# Mutations in a minibinder against a DP-EP family protein

The target was a DP-EP family protein from Gammaproteobacteria.

Target sequence: MSKILFNTTIETSITPPIFTFYNEDSIATNGSVEVECGKKAQIIYTLDTPGYFFTQPVITNNFNNDICYTIENKGETLVITFHPETDHEDIGLQLVVQNTSTGQKYASPDPRIRANPNG

Starting binder sequence: SLRAWLDFHTNFLNRILAEAQRRGDKDVQAFTRQQLAFLEAFAKAGLSKAEQAAKIREYVKKKIELLKMVH

Folding the sequences together gives this model.
């Protein structure tokens, strides 16, 4: 099972806030991942910005499929386990964070977790 | 601020340590204690801004290793 990690920062001095997902090489990305069909992956989003925690993300999928995924949310870390069987499985994902002081919620732009047909 | 960042990550590591203790995971406990010690030394070192950025990058790499051990 592969493990893919993004260190997440949130810039709140502007409106709307900017989400940045740094990969393991510290390169800024949009947090999206491709997983080979028949492979299992854990996608790990961890927060680096104080004063925020992950709440329940908004998940969308292709309505034609029963997509195999699970979500574990521990506040500072959100783990999505994705195990695609076919190449048309994908998850639209909006990560939602809440400010601990104000209660204000913010949603990320679309990371997307997709099946890769070259499995 | 740096103080807020240090407090955030210290609290995070303390939660990881408590869970590792509850599970009896000695490897995670030892690694997490090393990172707590790293942050404590970092807090006391009186570093320049450039040196602080380097220490932050070092910690982030170790946090990534830790999260892969836990998950």
């Amino acid at each position: 099972m592969s493990k893919i990690l993004f260190n997440t920062t949130i810039e709140t001095s502007i409106t709307p806030p900017i989400f940045t997902f740094y990969n393991e090489d510290s390169i800024a990305t949009n947090g999206s991942v491709e997983v080979e069909c028949g492979k299992k992956a854990q996608i790990i989003y961890t927060l680096d910005t104080p004063g925020y925690f992950f709440t329940q993300p908004v998940i969308t999928n292709n309505f034609n499929n029963d997509i195999c995924y699970t979500i574990e949310n521990k506040g500072e870390t959100l783990v999505i386990t994705f195990h695609p069987e076919t190449d048309h499985e994908d998850i639209g994902l909006q990560l939602v964070v809440q400010n601990t002081s104000t209660g204000q919620k913010y949603a990320s732009p679309d990371p997307r977790i997709r099946a890769n047909p070259n499995g | 601020s740096l103080r807020a960042w240090l407090d955030f990550h210290t609290n995070f590591l303390n939660r990881i340590l408590a869970e590792a203790q509850r599970r009896g995971d000695k490897d995670v406990q030892a690694f997490t204690r090393q990172q707590l010690a790293f942050l404590e030394a970092f807090a006391k070192a009186g570093l320049s801004k450039a040196e602080q950025a380097a220490k932050i990058r070092e910690y982030v790499k170790k946090k990534i290793e830790l999260l892969k051990m836990v998950h």

All structures and effects on binding were estimated by modeling and have not been tested experimentally.

## 1. His71Met

With His71Met in place, the binder was predicted to fall far behind the baseline, the starting design. His71, in the binder's C-terminal loop, packed against target Ile44 and Val79. Methionine kept these contacts, reached Thr77 and hydrogen-bonded through its backbone to target Lys3. These gains did not explain the decline, and histidine was retained.

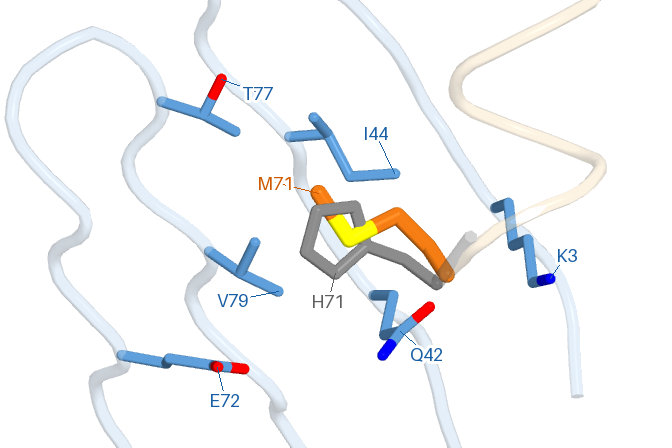
His71Met with target Lys3, Ile44, Thr77 and Val79; the old side chain is gray, the new one orange and the target residues blue. Each close-up shows one of several predicted models, with close polar atoms joined by dashes; the text counts only contacts that most of the models share.

## 2. Phe12Trp

Introducing Phe12Trp sharply decreased the predicted affinity. Both rings at this helix 1 position lay against target Glu76, and binder Lys63 gained a hydrogen bond to target Asn7. The contacts revealed no defect, although the larger indole may have been harder to accommodate. Phenylalanine stayed.

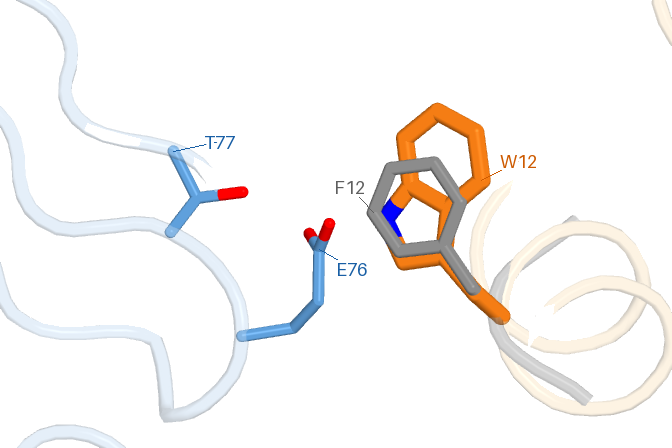
Phe12Trp with target Glu76 and Thr77.

## 3. Ile64Trp

Overall, the Ile64Trp variant was expected to bind about as well as the baseline. Ile64, in helix 3, rested on target Leu5 and Glu24, and tryptophan extended this patch to Phe6 and Asn7. The wider coverage brought no net benefit, perhaps because fitting so large a ring carried its own cost. The mutation was not adopted.

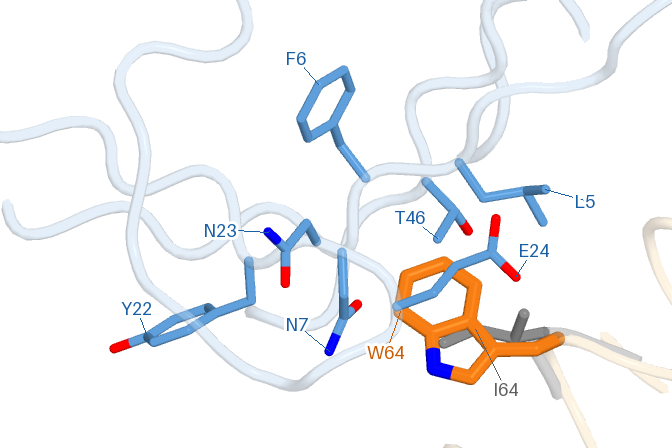
Ile64Trp with target Leu5, Phe6, Asn7 and Glu24.

## 4. Trp5Ser

For Trp5Ser, the prediction was, in short, much worse. Trp5, in helix 1, donated a hydrogen bond to target Asp48, whereas serine only grazed Pro50. Binder Ala4 and His9 also lost their packing on target Pro50 and Asp48, respectively. Serine was probably too short to replace the indole as a partner for this loop, and tryptophan was kept.

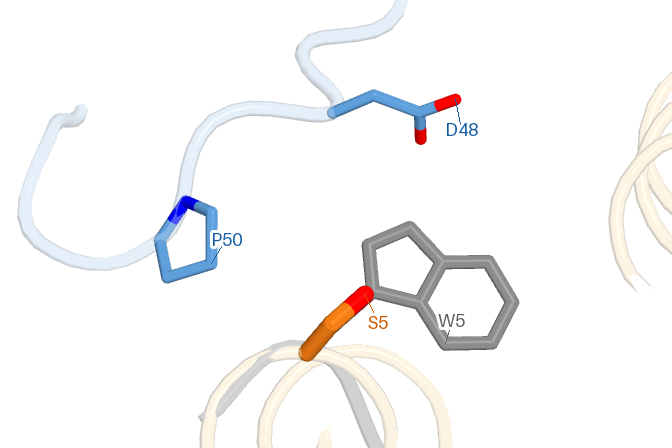
Trp5Ser with target Asp48 and Pro50.

## 5. His71Tyr

His71Tyr stood out as likely to bind far more tightly than the baseline. Tyrosine preserved the packing on target Ile44 and Val79, added Thr77 and formed a backbone hydrogen bond to Lys3. Elsewhere, binder His9 gained a hydrogen bond to the backbone of target Asp48, and binder Arg15 replaced Arg23 as the positive charge near target Lys74.

Methionine had reached the same partners with the opposite result, suggesting that a broad, rigid ring suited this largely nonpolar strand surface better than a flexible chain. This variant became the baseline.

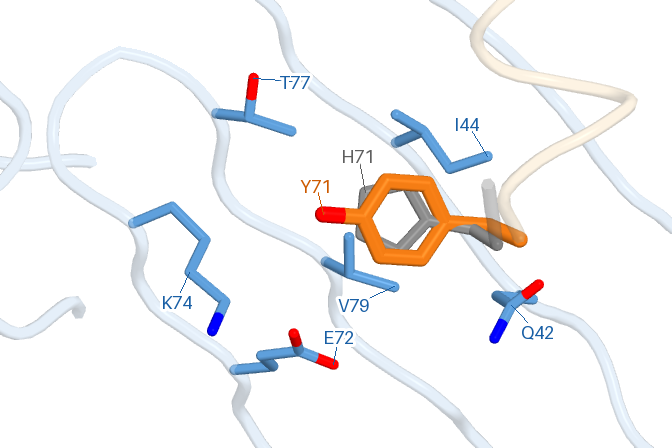
His71Tyr with target Ile44, Thr77 and Val79.

## 6. Phe8Ile

The Phe8Ile variant was predicted to engage the target far less strongly than the baseline. Phe8, in helix 1, lay across target Leu47, Asp48, Thr49, Pro50 and Glu76. With isoleucine, no reliable binding arrangement emerged, so new contacts could not be assigned. A shorter, branched side chain presumably could not cover the same surface, and Phe8 remained.

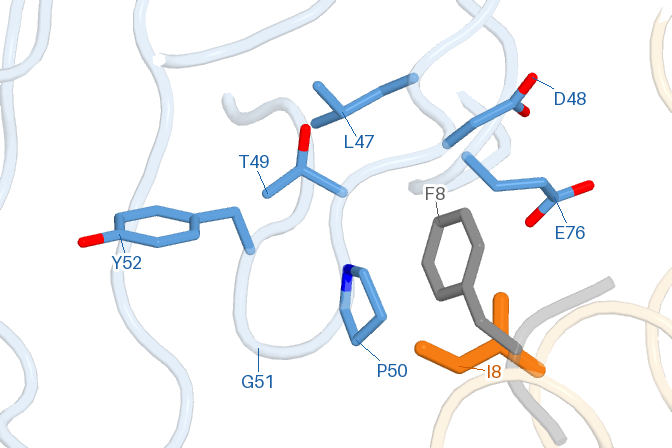
Phe8Ile with target Leu47 through Tyr52 and Glu76.

## 7. Arg15Tyr

Making Arg15Tyr left the baseline the better predicted binder by a wide margin. Arg15, in helix 1, formed a salt bridge with target Glu76 and packed against Lys74 despite their like charges. Tyrosine merely brushed Lys74. The baseline's salt bridge between binder Glu19 and target Lys74 also disappeared, as did the His9 bond to the target backbone. Lost charge pairing was a plausible cause, and arginine was retained.

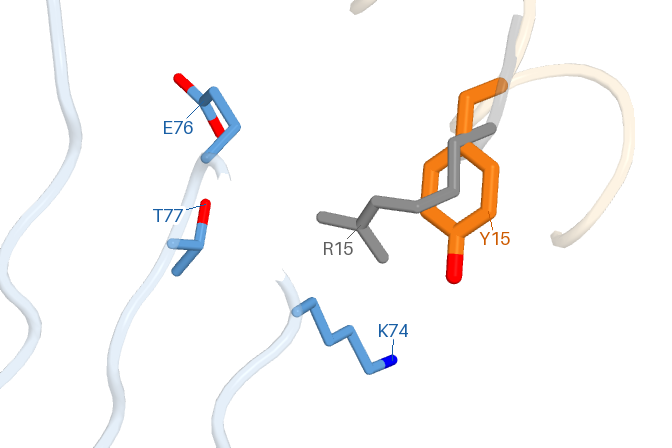
Arg15Tyr with target Lys74, Glu76 and Thr77.

## 8. Leu67Met

Introducing Leu67Met lowered the computed affinity. Either residue at this helix 3 position packed on target Leu5 and Thr46, but polar contacts shifted around it. Binder Arg15 gained a hydrogen bond to target Thr77, and binder Lys63 a salt bridge with Asp48. Meanwhile, binder Trp5, Glu19 and Lys68 lost their bonds to target Asp48, Lys74 and Lys3, respectively. The less flexible leucine may have seated the helix better, and it was kept.

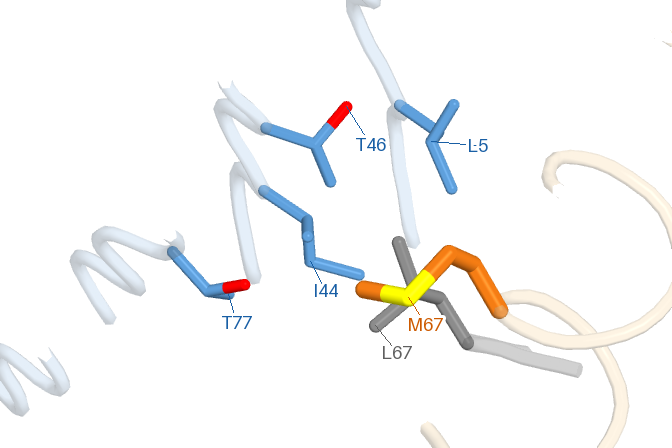
Leu67Met with target Leu5, Ile44, Thr46 and Thr77.

## 9. Arg15Met

All told, the Arg15Met variant was modeled as binding much more weakly. Methionine made only marginal contact with target Glu76, and binder Glu19 again lost its salt bridge to target Lys74. A long, flexible side chain without charge apparently could not stand in for arginine, so the baseline was unchanged.

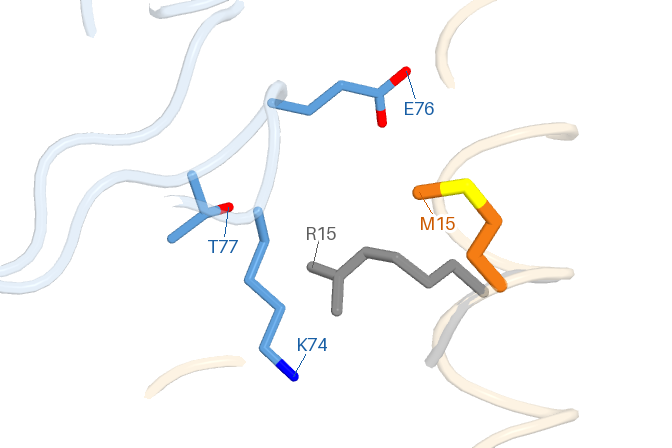
Arg15Met with target Lys74, Glu76 and Thr77.

## 10. Arg15Phe

The computed verdict on Arg15Phe was likewise far worse. Phenylalanine found no consistent partner on the target, and binder His9 lost its bond to the Asp48 backbone, as it had with tyrosine and methionine. The Glu19 salt bridge survived this time, pointing to the missing pairing with target Glu76 as a more likely shared cause. Arg15 stayed.

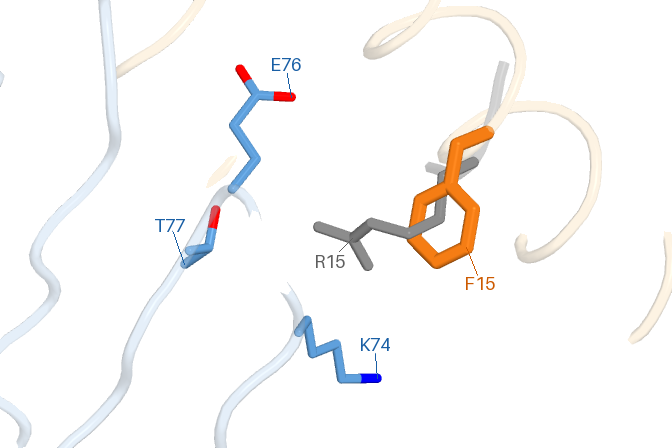
Arg15Phe with target Lys74, Glu76 and Thr77.

## 11. Phe8Tyr

Phe8Tyr emerged as probably a much looser binder than the baseline. Tyrosine added a hydrogen bond to the backbone of target Leu47 and kept most of the ring's packing, but lost Thr49. Binder Ala4 also left target Pro50, and binder His9 lost its bond to the Asp48 backbone. Accommodating the hydroxyl may have shifted helix 1 against this loop. The mutation was discarded.

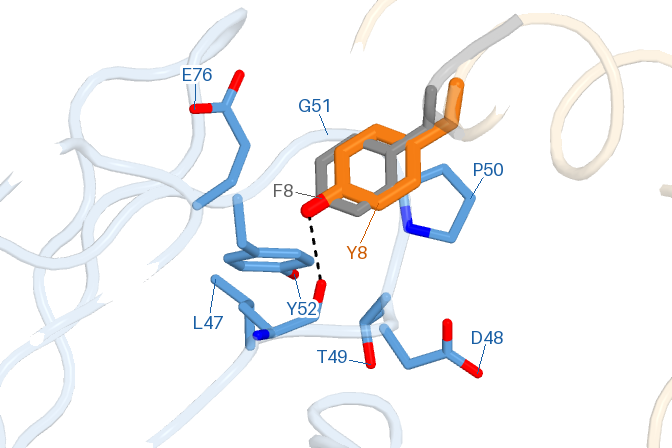
Phe8Tyr with target Leu47 through Tyr52 and Glu76.

## 12. Glu19Lys

The Glu19Lys variant engaged the target far less strongly than the baseline in the model. The charge reversal in helix 1 exchanged a salt bridge with target Lys74 for a glancing contact with Glu72. Another positive charge near target Lys74 and binder Arg15 was probably unfavorable, and glutamate was retained.

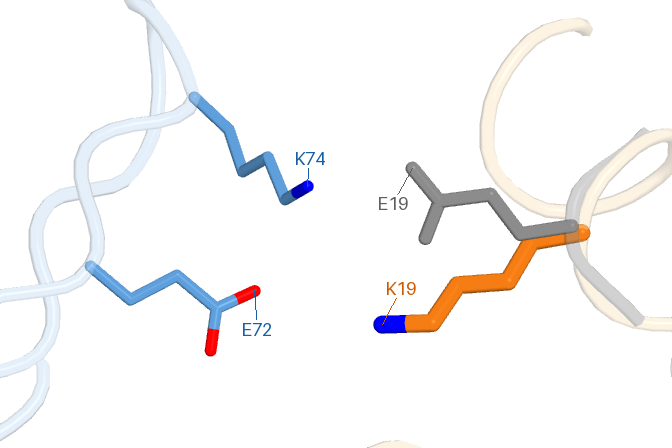
Glu19Lys with target Glu72 and Lys74.

## 13. Ile64Phe

With Ile64Phe installed, the binder was predicted to outperform the baseline. Phenylalanine kept the contacts with target Leu5 and Glu24 and spread onto Phe6, Asn7 and Asn23, although binder His9 lost its hydrogen bond to the Asp48 side chain. The phenyl ring seemed to offer broad coverage without the bulk of tryptophan, which had been examined before Tyr71 was present. This variant, carrying Phe64 and Tyr71, became the baseline.

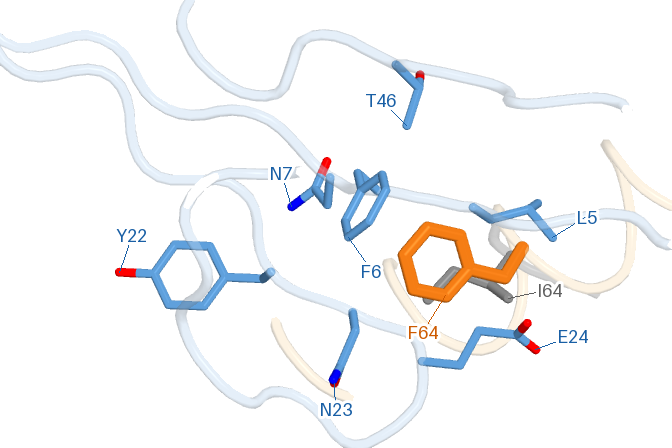
Ile64Phe with target Leu5, Phe6, Asn7, Asn23 and Glu24.

## 14. Phe12Lys

Introducing Phe12Lys reduced the expected affinity. Lysine still packed on target Glu76 and added hydrogen bonds to Thr46 and the Leu47 backbone, but formed no salt bridge. Binder Arg15 and Glu19 both lost contact with target Lys74. The new bonds may not have repaid the cost of stripping water from a charged group, and Phe12 was kept.

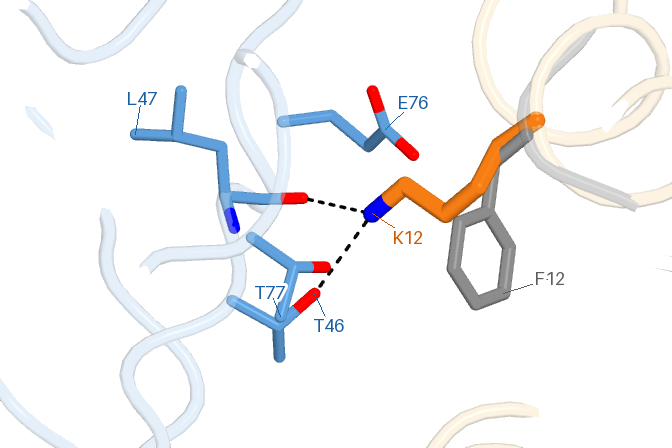
Phe12Lys with target Thr46, Leu47, Glu76 and Thr77.

## 15. Phe64Ser

On balance, the Phe64Ser variant was predicted to bind more weakly. Of the patch covered by phenylalanine, serine reached only target Leu5, while binder Lys68 shifted its packing from Leu5 to Lys3. The decline was consistent with a need for substantial nonpolar surface here, and Phe64 remained.

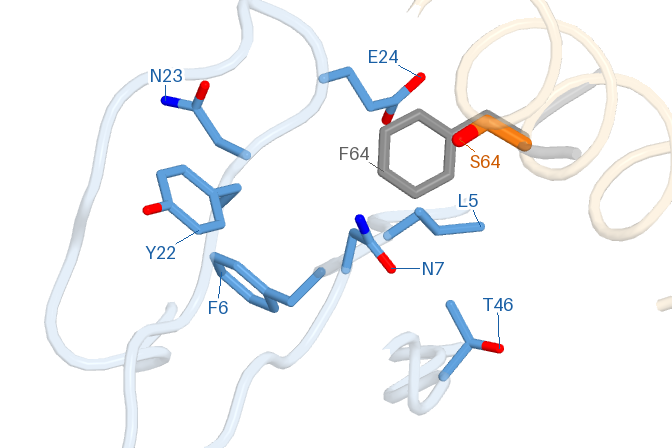
Phe64Ser with target Leu5, Phe6, Asn7, Asn23 and Glu24.

## 16. Phe12Leu

In a word, the modeled effect of Phe12Leu was neutral. Leucine packed on target Glu76 as phenylalanine had. Binder Tyr71 gained contacts with target Gln42 and Glu72, perhaps offsetting the loss of the Glu19 salt bridge and the His9 bond to the target backbone. Given the tryptophan and lysine results, position 12 appeared to suit a moderately sized hydrophobic residue, aromatic or not. The baseline was unchanged.

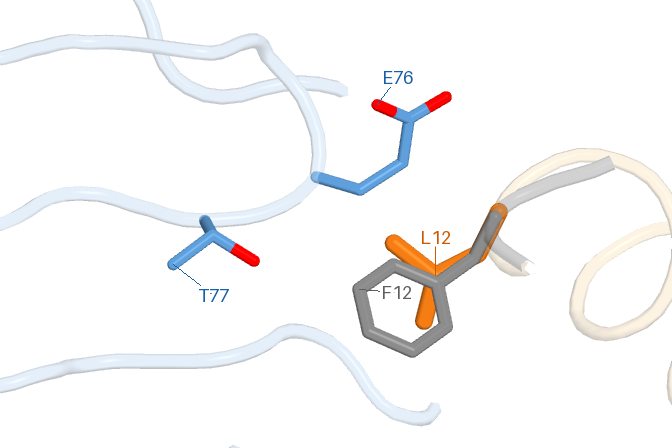
Phe12Leu with target Glu76 and Thr77.

## 17. Lys63Tyr

Lys63Tyr registered as probably binding far more loosely than the baseline. Lys63, in helix 3, packed on target Thr46 and hydrogen-bonded to both that residue and the Leu47 backbone. The tyrosine variant yielded no dependable model of the complex. A rigid ring presumably could not reproduce the reach and hydrogen bonding of lysine, which was retained.

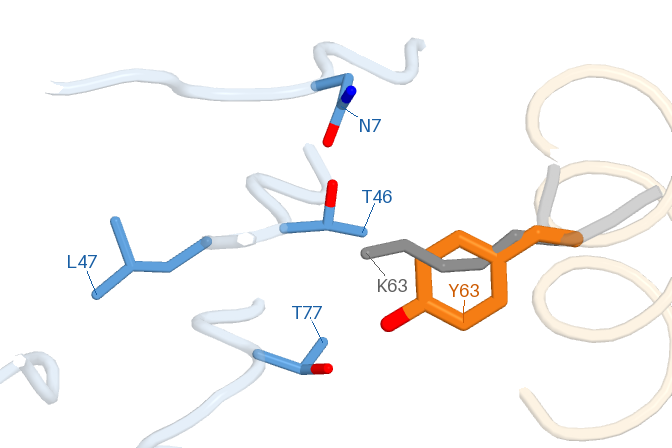
Lys63Tyr with target Asn7, Thr46, Leu47 and Thr77.

## Final design and target preferences

The best design combined His71Tyr and Ile64Phe. It was predicted to bind far better than the starting design, with a confidently modeled interface.

Final binder sequence: SLRAWLDFHTNFLNRILAEAQRRGDKDVQAFTRQQLAFLEAFAKAGLSKAEQAAKIREYVKKKFELLKMVY

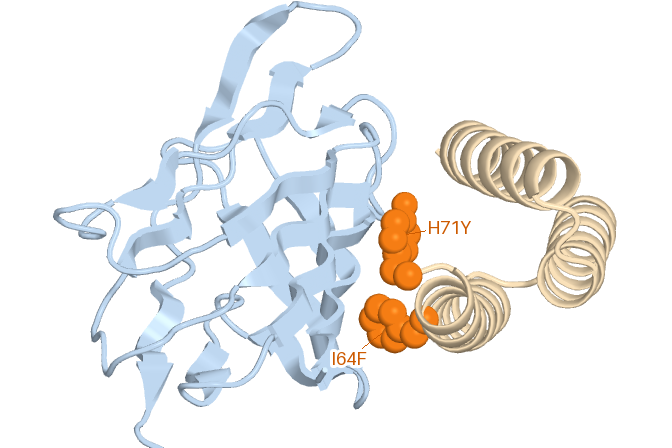
The final complex, with the target in pale blue, the binder in pale orange and the side chains that differ from the start as orange spheres.

Along helix 3 and the terminal loop, the predictions favored well-fitted aromatic rings on the target's strands: Phe64 over target Leu5 to Asn7, Asn23 and Glu24, and Tyr71 over Ile44, Thr77 and Val79. Binder Leu67 was preferred to methionine against target Leu5 and Thr46, and Lys63 to tyrosine beside Thr46 and Leu47.

Along helix 1, they favored Phe8 across the target's Leu47 to Pro50 segment, Trp5 as a hydrogen-bond donor to target Asp48, and phenylalanine or leucine at position 12. Binder Arg15 and Glu19 supplied complementary charges for target Glu76 and Lys74.

The predictions argued against uncharged residues at binder position 15, charge reversal at 19, serine at 5 or 64, tryptophan or lysine at 12, methionine at 71, and even the conservative tyrosine or isoleucine at 8. Added contacts alone were a poor guide, and side-chain shape and charge appeared to matter more.